The binder covers a sheet surface on a bacterial DUF4286 domain-containing protein, along with the exposed strand at its edge. In the starting design, the first strand of this 94-residue minibinder pairs with that edge, and its first helix lies across the sheet.

Target sequence: MIIYNVTSQVAPEILEIWMEWMEKYHLPKVFSTNYFEDIFILKVSMDQPSDPTFAVQYKANSNQALKEYLDKDAPFHKNEIRQKFGEQVLFFETYLELVSKQA

Starting design: GNKTPSLYITLTLTLIVTSESAEFQAKFQQFTGKFLPKLRDLLKKAKEKGLSKEDVEKEAKEILKKALQDFIKEAEKDEGAKVKAKAEFDISIQ

Modelled complex:
């Protein structure tokens, strides 16, 4: 199982606009690609002052599905974020590959 | 689409993990959230001083190394948890 994790730090001034855009437009569009079994938005609790920080976790259907998303769709989606929010959103991608699962 | 570059770092970090528990997720998210502000500061410095991609990558690696060492130490305290990391950098600076 691979989780595509995108952590975003969002300027407070645009937080409401960013959250609405993510929930109403961006994530539904990503989900409609059928590459992902599930998508979660998590608020990150920081132990020091920082701009609002969120992790969006995309649970890929397979390694191949994630590879196809990253090749075909991810560049367009990242460009949309840059065009709409510019430097007010900084994001960082991490991939979590689970090689063992405990019940 | 629009290909106008902006202040952006893509770091590909692959973590091979044996757990996705709530405790692991909390530690992982602290790691990512602490790392982001340091990258923002680095990118501001890079624009102000005209740092090369190589210089930005070197500093980003140092920031990541320190943050990863702390995270792995904390994550591996979990019962049976193991974390291996592989990092690749793709840096775009305007």
């Amino acid at each position: 199982m691979i989780i595509y994790n995108v952590t975003s730090q969002v300027a407070p001034e645009i937080l409401e606009i960013w959250m609405e855009w993510m929930e109403k437009y961006h994530l539904p569009k990503v989900f409609s690609t059928n590459y992902f079994e599930d998508i979660f938005i998590l608020k990150v609790s920081m132990d020091q002052p920082s701009d609002p920080t969120f992790a969006v976790q995309y649970k890929a259907n397979s390694n191949q599905a994630l590879k196809e998303y990253l090749d075909k769709d991810a560049p367009f989606h990242k460009n949309e974020i840059r065009q709409k929010f510019g430097e007010q959103v900084l994001f960082f991608e991490t991939y979590l590959e689970l090689v063992s699962k405990q019940a | 689409g629009n290909k106008t570059p902006s202040l952006y770092i893509t770091l590909t970090l692959t973590l091979i993990v044996t757990s996705e528990s709530a405790e692991f997720q909390a530690k992982f998210q602290q790691f990512t959230g602490k790392f982001l502000p340091k990258l923002r500061d680095l990118l501001k410095k890079a624009k102000e001083k005209g740092l090369s991609k190589e210089d930005v990558e070197k500093e980003a690696k140092e920031i990541l190394k320190k943050a990863l060492q702390d995270f792995i130490k904390e994550a591996e305290k979990d019962e049976g948890a193991k974390v291996k990391a592989k990092a690749e950098f793709d840096i775009s600076i305007q």

Structures and outcomes alike come from a prediction model, so they are plausible estimates rather than measurements. Each variant is built on and compared with the current lead, initially the starting design.

## Variant 1: I16H/K47Y

The binder's strand residue Ile16 rests on target Val99, and its helix residue Lys47 forms a salt bridge with target Glu87. What happens when both become aromatic?

Result: Predicted binding is weaker, and the lead stands. The variant cannot be placed reliably on the target, so contacts cannot show which replacement is responsible.

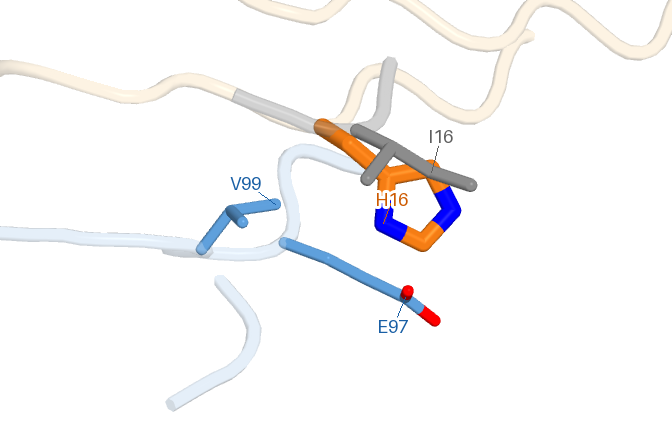
I16H near target Glu97 and Val99, with the old side chain gray, the new one orange and target residues blue. The close-ups each come from a single predicted structure, whose polar contacts are dashed; the text counts only contacts that most of the models share.

## Variant 2: T12R/T32S

Binder Thr12, on the strand, touches target Tyr95. Binder Thr32, on the helix, hydrogen-bonds to target Thr7 and touches Phe92. Can arginine and serine stand in?

Result: Predicted binding is about the same, and neither is kept. Arg12 still meets target Tyr95, while Ser32 retains the packing without the hydrogen bond, suggesting that this bond is dispensable.

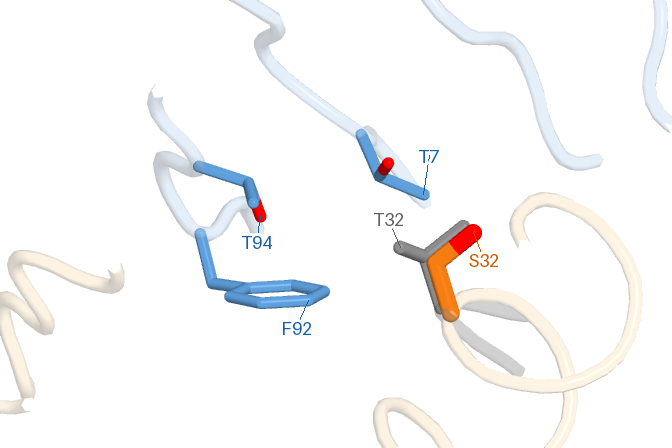
T32S beside target Thr7, Phe92 and Thr94.

## Variant 3: N2Q

Asn2, in the binder's opening loop, has no consistent contact with the target. Does a longer amide matter?

Result: The variant ties with the current lead in silico and is set aside. Gln2 finds no lasting partner either, which probably explains the tie.

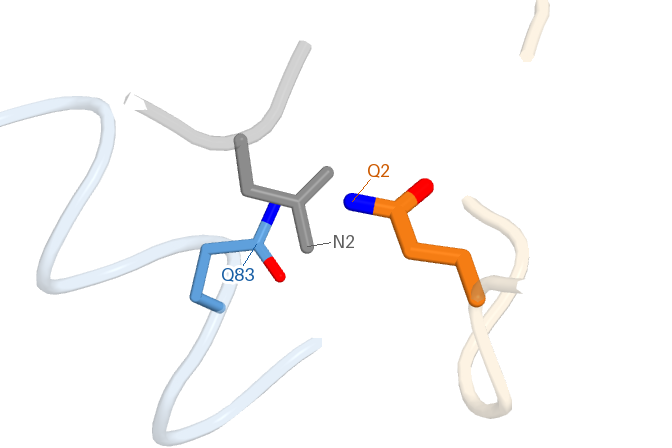
N2Q near target Gln83, with the old binder overlaid on the new pose.

## Variant 4: L13K

Leu13, on the binder's strand, lies against target Thr94 and shares a backbone hydrogen bond with Tyr95. How does lysine fare here?

Result: This is a predicted loss, and leucine stays. No dependable pose emerges, but the cost plausibly comes from pressing a charge into a spot suited to nonpolar packing.

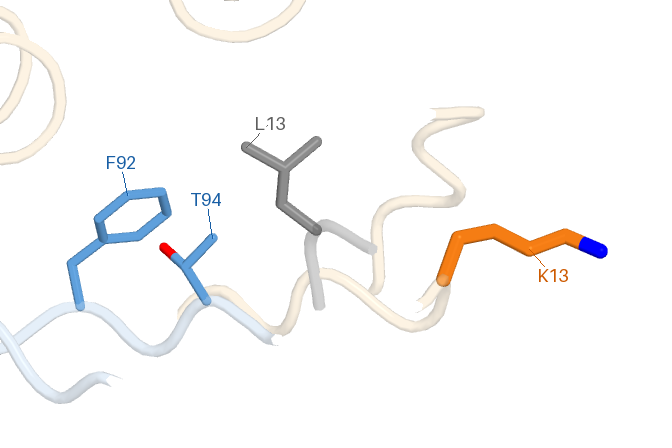
L13K overlaid on the earlier design's pose, beside target Phe92 and Thr94.

## Variant 5: G1T

Gly1, at the binder's tip, makes no stable target contact. What does adding a side chain do?

Result: Little changes in predicted binding, so the lead remains. Thr1 also has no regular partner. Binder Leu36 loses contact with target Phe91, apparently at little cost.

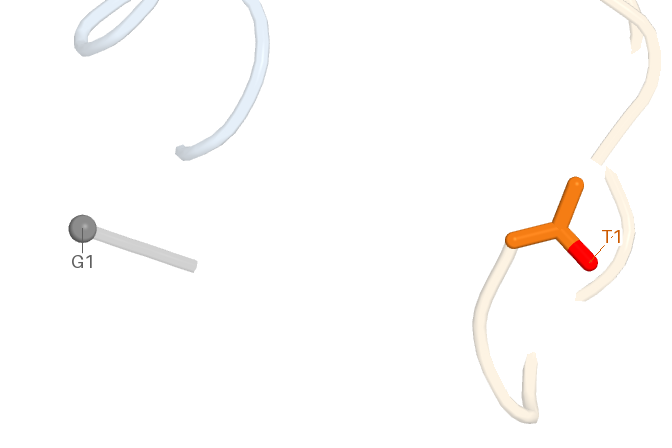
G1T with the old binder overlaid on the new pose and no target residue near enough to draw.

## Variant 6: L13V/F35Y

Binder Leu13 touches target Thr94 and pairs with Tyr95, while Phe35 on the binder's helix meets target Phe92. What follows from shortening one and adding a hydroxyl to the other?

Result: The pair underperforms in silico and is dropped. Its placement is uncertain. Valine may leave a gap, or the hydroxyl may be awkward to bury, but the effects cannot be separated.

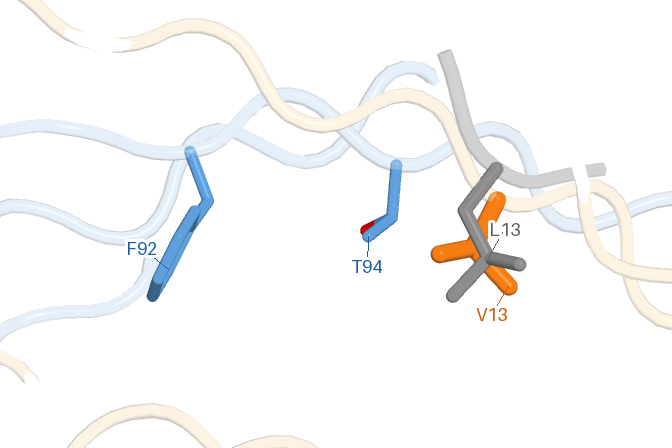
L13V beside target Phe92 and Thr94.

## Variant 7: I16L/R40I

Binder Ile16 contacts target Val99, and Arg40 on the binder's helix leans on target Leu90. How do leucine and isoleucine compare?

Result: Predicted binding holds level, and neither is adopted. Both keep those partners, with Leu16 adding target Glu97 and Ile40 adding target Gln9. Losses elsewhere may offset this: binder Gln30 gives up its hydrogen bond to target Ser45, and binder Leu36 leaves target Leu90.

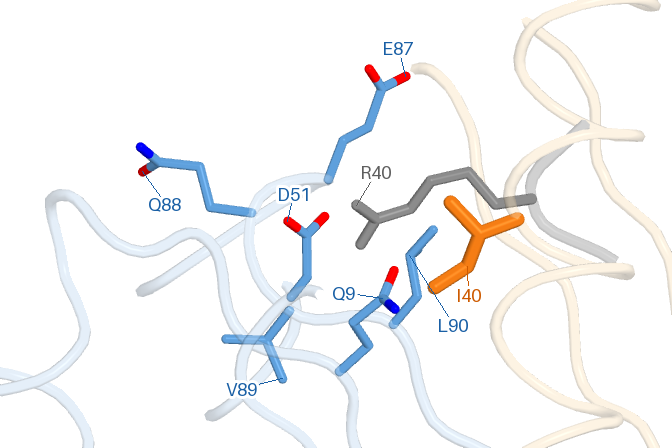
R40I among target Gln9, Asp51, Glu87 and Leu90.

## Variant 8: F28Q/K47R

Phe28, on the binder's helix, covers target Asn5, Thr94 and Leu96, and binder Lys47 pairs with target Glu87. What do glutamine and arginine bring?

Result: The variant is predicted to bind more weakly and is discarded. It has no trustworthy pose. Since arginine preserves the charge, losing the aromatic ring is the likelier cause, though this is not isolated.

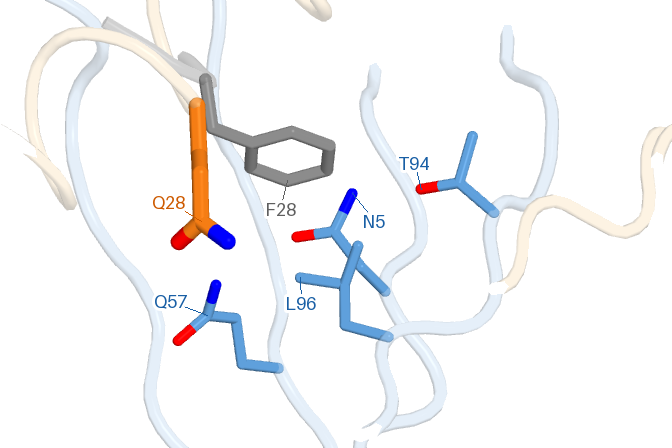
F28Q with target Asn5, Gln57, Thr94 and Leu96.

## Variant 9: Q30F

Gln30, on the binder's helix, hydrogen-bonds to the backbone of target Ser45. What if a ring replaces its amide?

Result: The prediction is essentially unchanged, and glutamine stays. Phe30 settles against target Met46 and Asp47, perhaps trading a hydrogen bond for comparable packing. Binder Arg40 picks up target Gln9, while binder Gln29 loses target Val44.

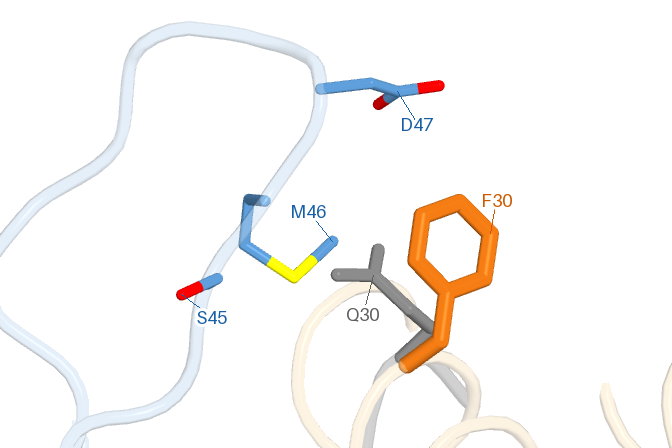
Q30F beside target Ser45, Met46 and Asp47.

## Variant 10: T10D

Thr10, on the binder's strand, only grazes target Glu93. What does a negative charge do here?

Result: Predicted binding is stronger, and this becomes the current lead. Asp10 forms a salt bridge with target Lys78, which presumably outweighs repulsion from nearby Glu93. Binder Leu13 adds a backbone hydrogen bond to target Glu93, extending the strand pairing, and binder Ser6 meets target Glu87.

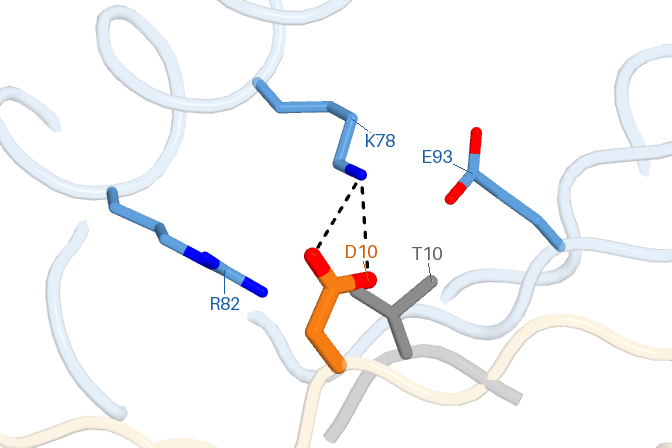
T10D with target Lys78, Arg82 and Glu93.

## Variant 11: I16K/L43A

Binder Ile16 sits on target Val99, and Leu43 on the binder's helix brushes target Leu90. How do lysine and alanine perform?

Result: Together they give a predicted gain, and both carry forward. Lys16 lies against target Glu97, where opposite charges may help, while Ala43 has no persistent contact. Binder Gln30 also gains packing with target Met46 and Asp47 and a hydrogen bond to the latter's backbone. Neither replacement can be credited alone.

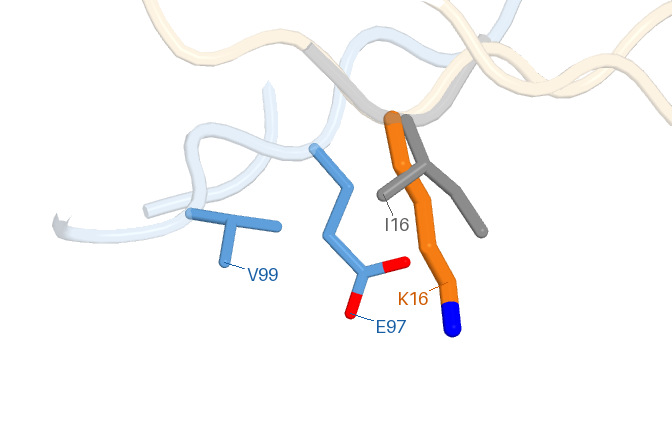
I16K beside target Glu97 and Val99.

## Variant 12: L15K/R40A

Leu15, on the binder's strand, contacts target Thr94 and Leu96 and pairs through its backbone with Tyr95 and Glu97. Binder Arg40 touches target Leu90 and now forms a salt bridge with Asp51. What comes of adding one charge and removing another?

Result: The predicted loss is large, and the lead stands. No reliable pose is found. Burying lysine in a hydrophobic patch is a likely cause, though the missing salt bridge may contribute.

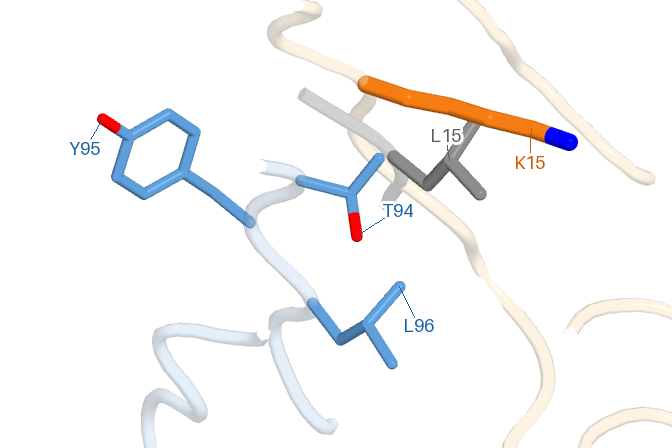
L15K with target Thr94, Tyr95 and Leu96.

## Variant 13: Q29E/K34Y

On the binder's helix, Gln29 hydrogen-bonds to target Asn5 and touches Val44. Binder Lys34 contacts target Met46 and Gln48 and forms a salt bridge with Asp47. How do glutamate and tyrosine fare?

Result: Predicted binding is far weaker, and both are rejected. Glu29 hydrogen-bonds to target Thr7 and Gln57 rather than Asn5, and Tyr34 merely skims target Met46. Binder Phe28 and Gln30 lose contacts too. Partly burying an unpaired acid could explain this, but tyrosine may share the blame.

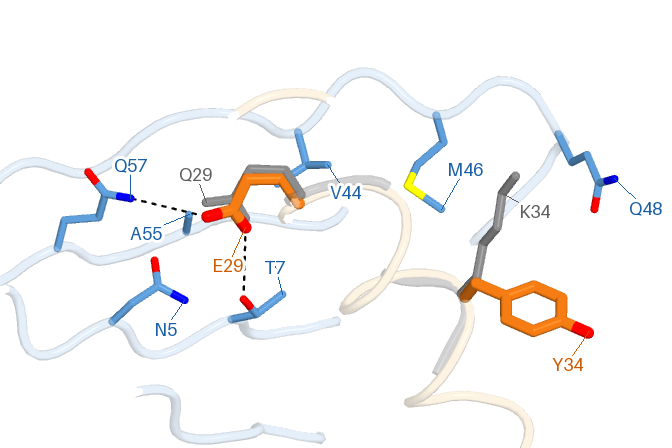
Q29E/K34Y among target Asn5, Thr7, Val44, Met46 and Gln57.

## Variant 14: L15I/P37F

Binder Leu15 rests on target Thr94 and Leu96, while Pro37 in the binder's helix hardly reaches target Gln9. What do an isomer and a ring change?

Result: The combination is expected to hurt and is not kept. Ile15 preserves the backbone pairing but loses target Thr94, and Phe37 reaches target Gln48 and Ser50. Binder Glu20 and Gln30 also shed contacts. Leucine's shape may matter, or the ring may disturb the fit against the target's loop.

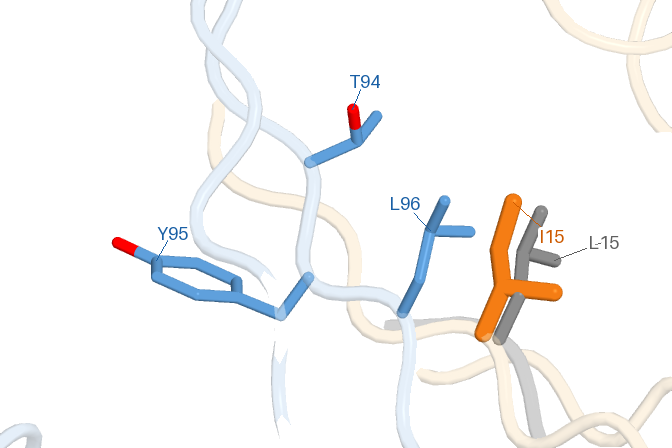
L15I with target Thr94, Tyr95 and Leu96.

## Variant 15: E20I

Glu20, in the loop between the binder's strand and helix, touches target Leu98. What does a nonpolar side chain do here?

Result: The variant is predicted to bind more tightly and becomes the current lead. Ile20 keeps the contact, and binder Phe24 now meets target Leu96. A hydrocarbon side chain probably suits the target's leucine better than a carboxylate does.

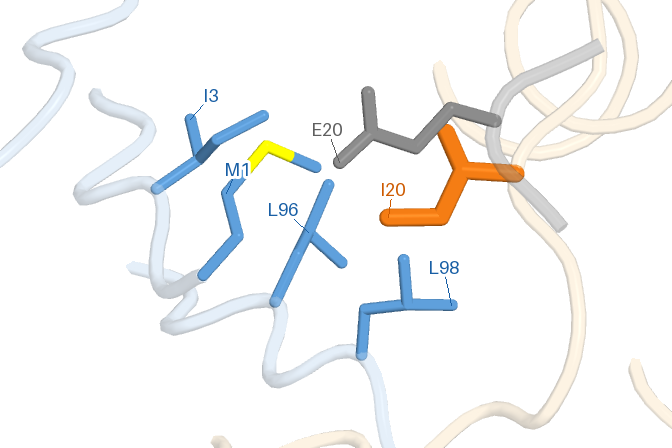
E20I near target Met1, Ile3, Leu96 and Leu98.

## Variant 16: L11V/K34V

Leu11, on the binder's strand, touches target Phe92. Binder Lys34 lies along target Met46 and Gln48, forming a salt bridge with Asp47. What if both become valine?

Result: The pair outperforms the current lead in silico and is adopted. Val11 still meets target Phe92, whereas Val34 only brushes target Met46, and binder Gln29 loses a hydrogen bond to target Thr7. These contacts do not explain the gain, although valine's preference for strands might help at position 11.

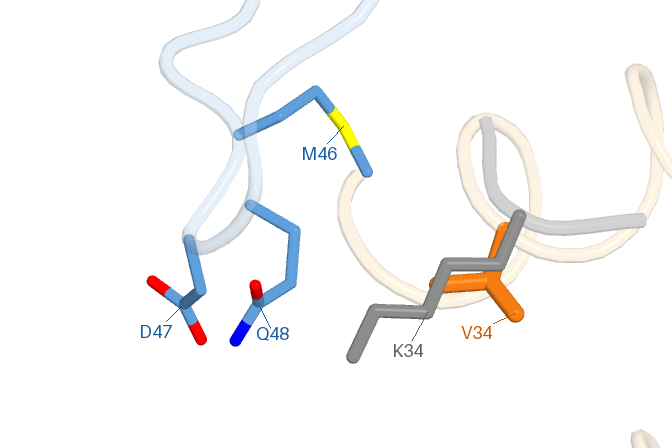
K34V beside target Met46, Asp47 and Gln48.

## Variant 17: Y8V

Tyr8, on the binder's strand, lies against target Arg82. How does valine do here?

Result: Predicted binding is weaker, so tyrosine stays. Val8 scarcely reaches the arginine, suggesting that the ring's length and broad face are useful.

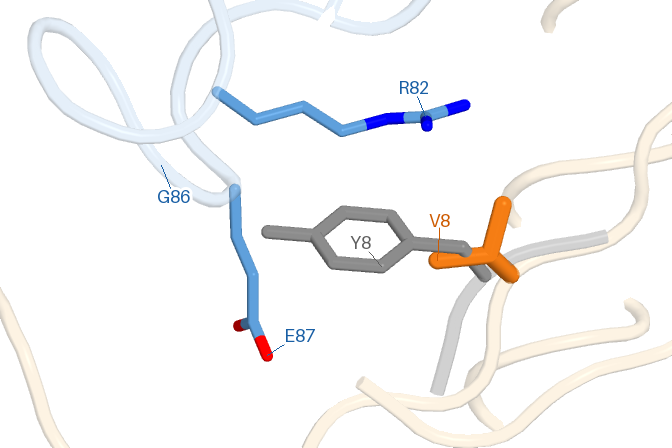
Y8V with target Arg82, Gly86 and Glu87.

## The resulting design

The best design is variant 16, carrying T10D/L11V/I16K/E20I/K34V/L43A. It far outperforms the starting design in silico, and its interface is predicted with confidence.

Final sequence: GNKTPSLYIDVTLTLKVTSISAEFQAKFQQFTGVFLPKLRDLAKKAKEKGLSKEDVEKEAKEILKKALQDFIKEAEKDEGAKVKAKAEFDISIQ

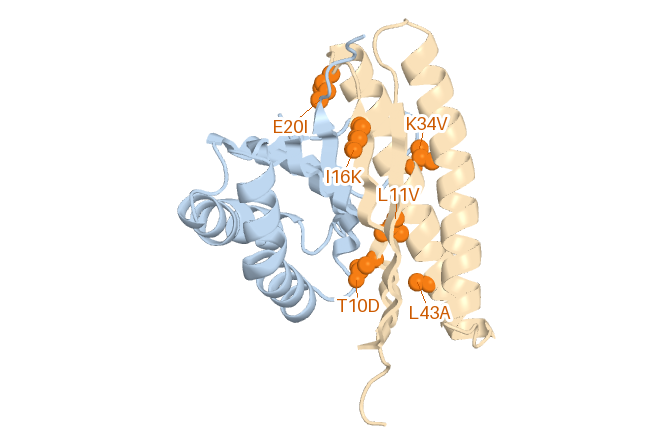
The final complex, with the target pale blue, the binder pale orange and side chains that differ from the start as orange spheres.

## What this target wants

The predictions favor a binder strand whose residues 13, 15 and 17 pair with the target's edge from Glu93 to Val99. Binder Leu13 and Leu15, with Phe28, Phe35 and Leu36 on the helix, cover the patch around target Phe92, Thr94 and Leu96. Beside them, the binder's neutral Gln25, Gln29 and Thr32 hydrogen-bond to polar side chains on the sheet.

Around this core, single replacements support an aromatic residue at binder position 8, a hydrophobic one at 20, and an acid at 10, which pairs initially with target Lys78 and in the final model with Arg82. The binder's Lys16, Ala43, Val11 and Val34 are supported only in pairs, and the replacements tried at 1, 2, 12, 30 and 32 make little difference.

The predictions disfavor lysine at binder position 13 and a small side chain at 8. Less certainly, because these replacements come in pairs, they argue against altering Leu15, shortening Leu13, making Phe28 or Phe35 more polar, placing an acid at 29, or replacing Lys47 opposite target Glu87.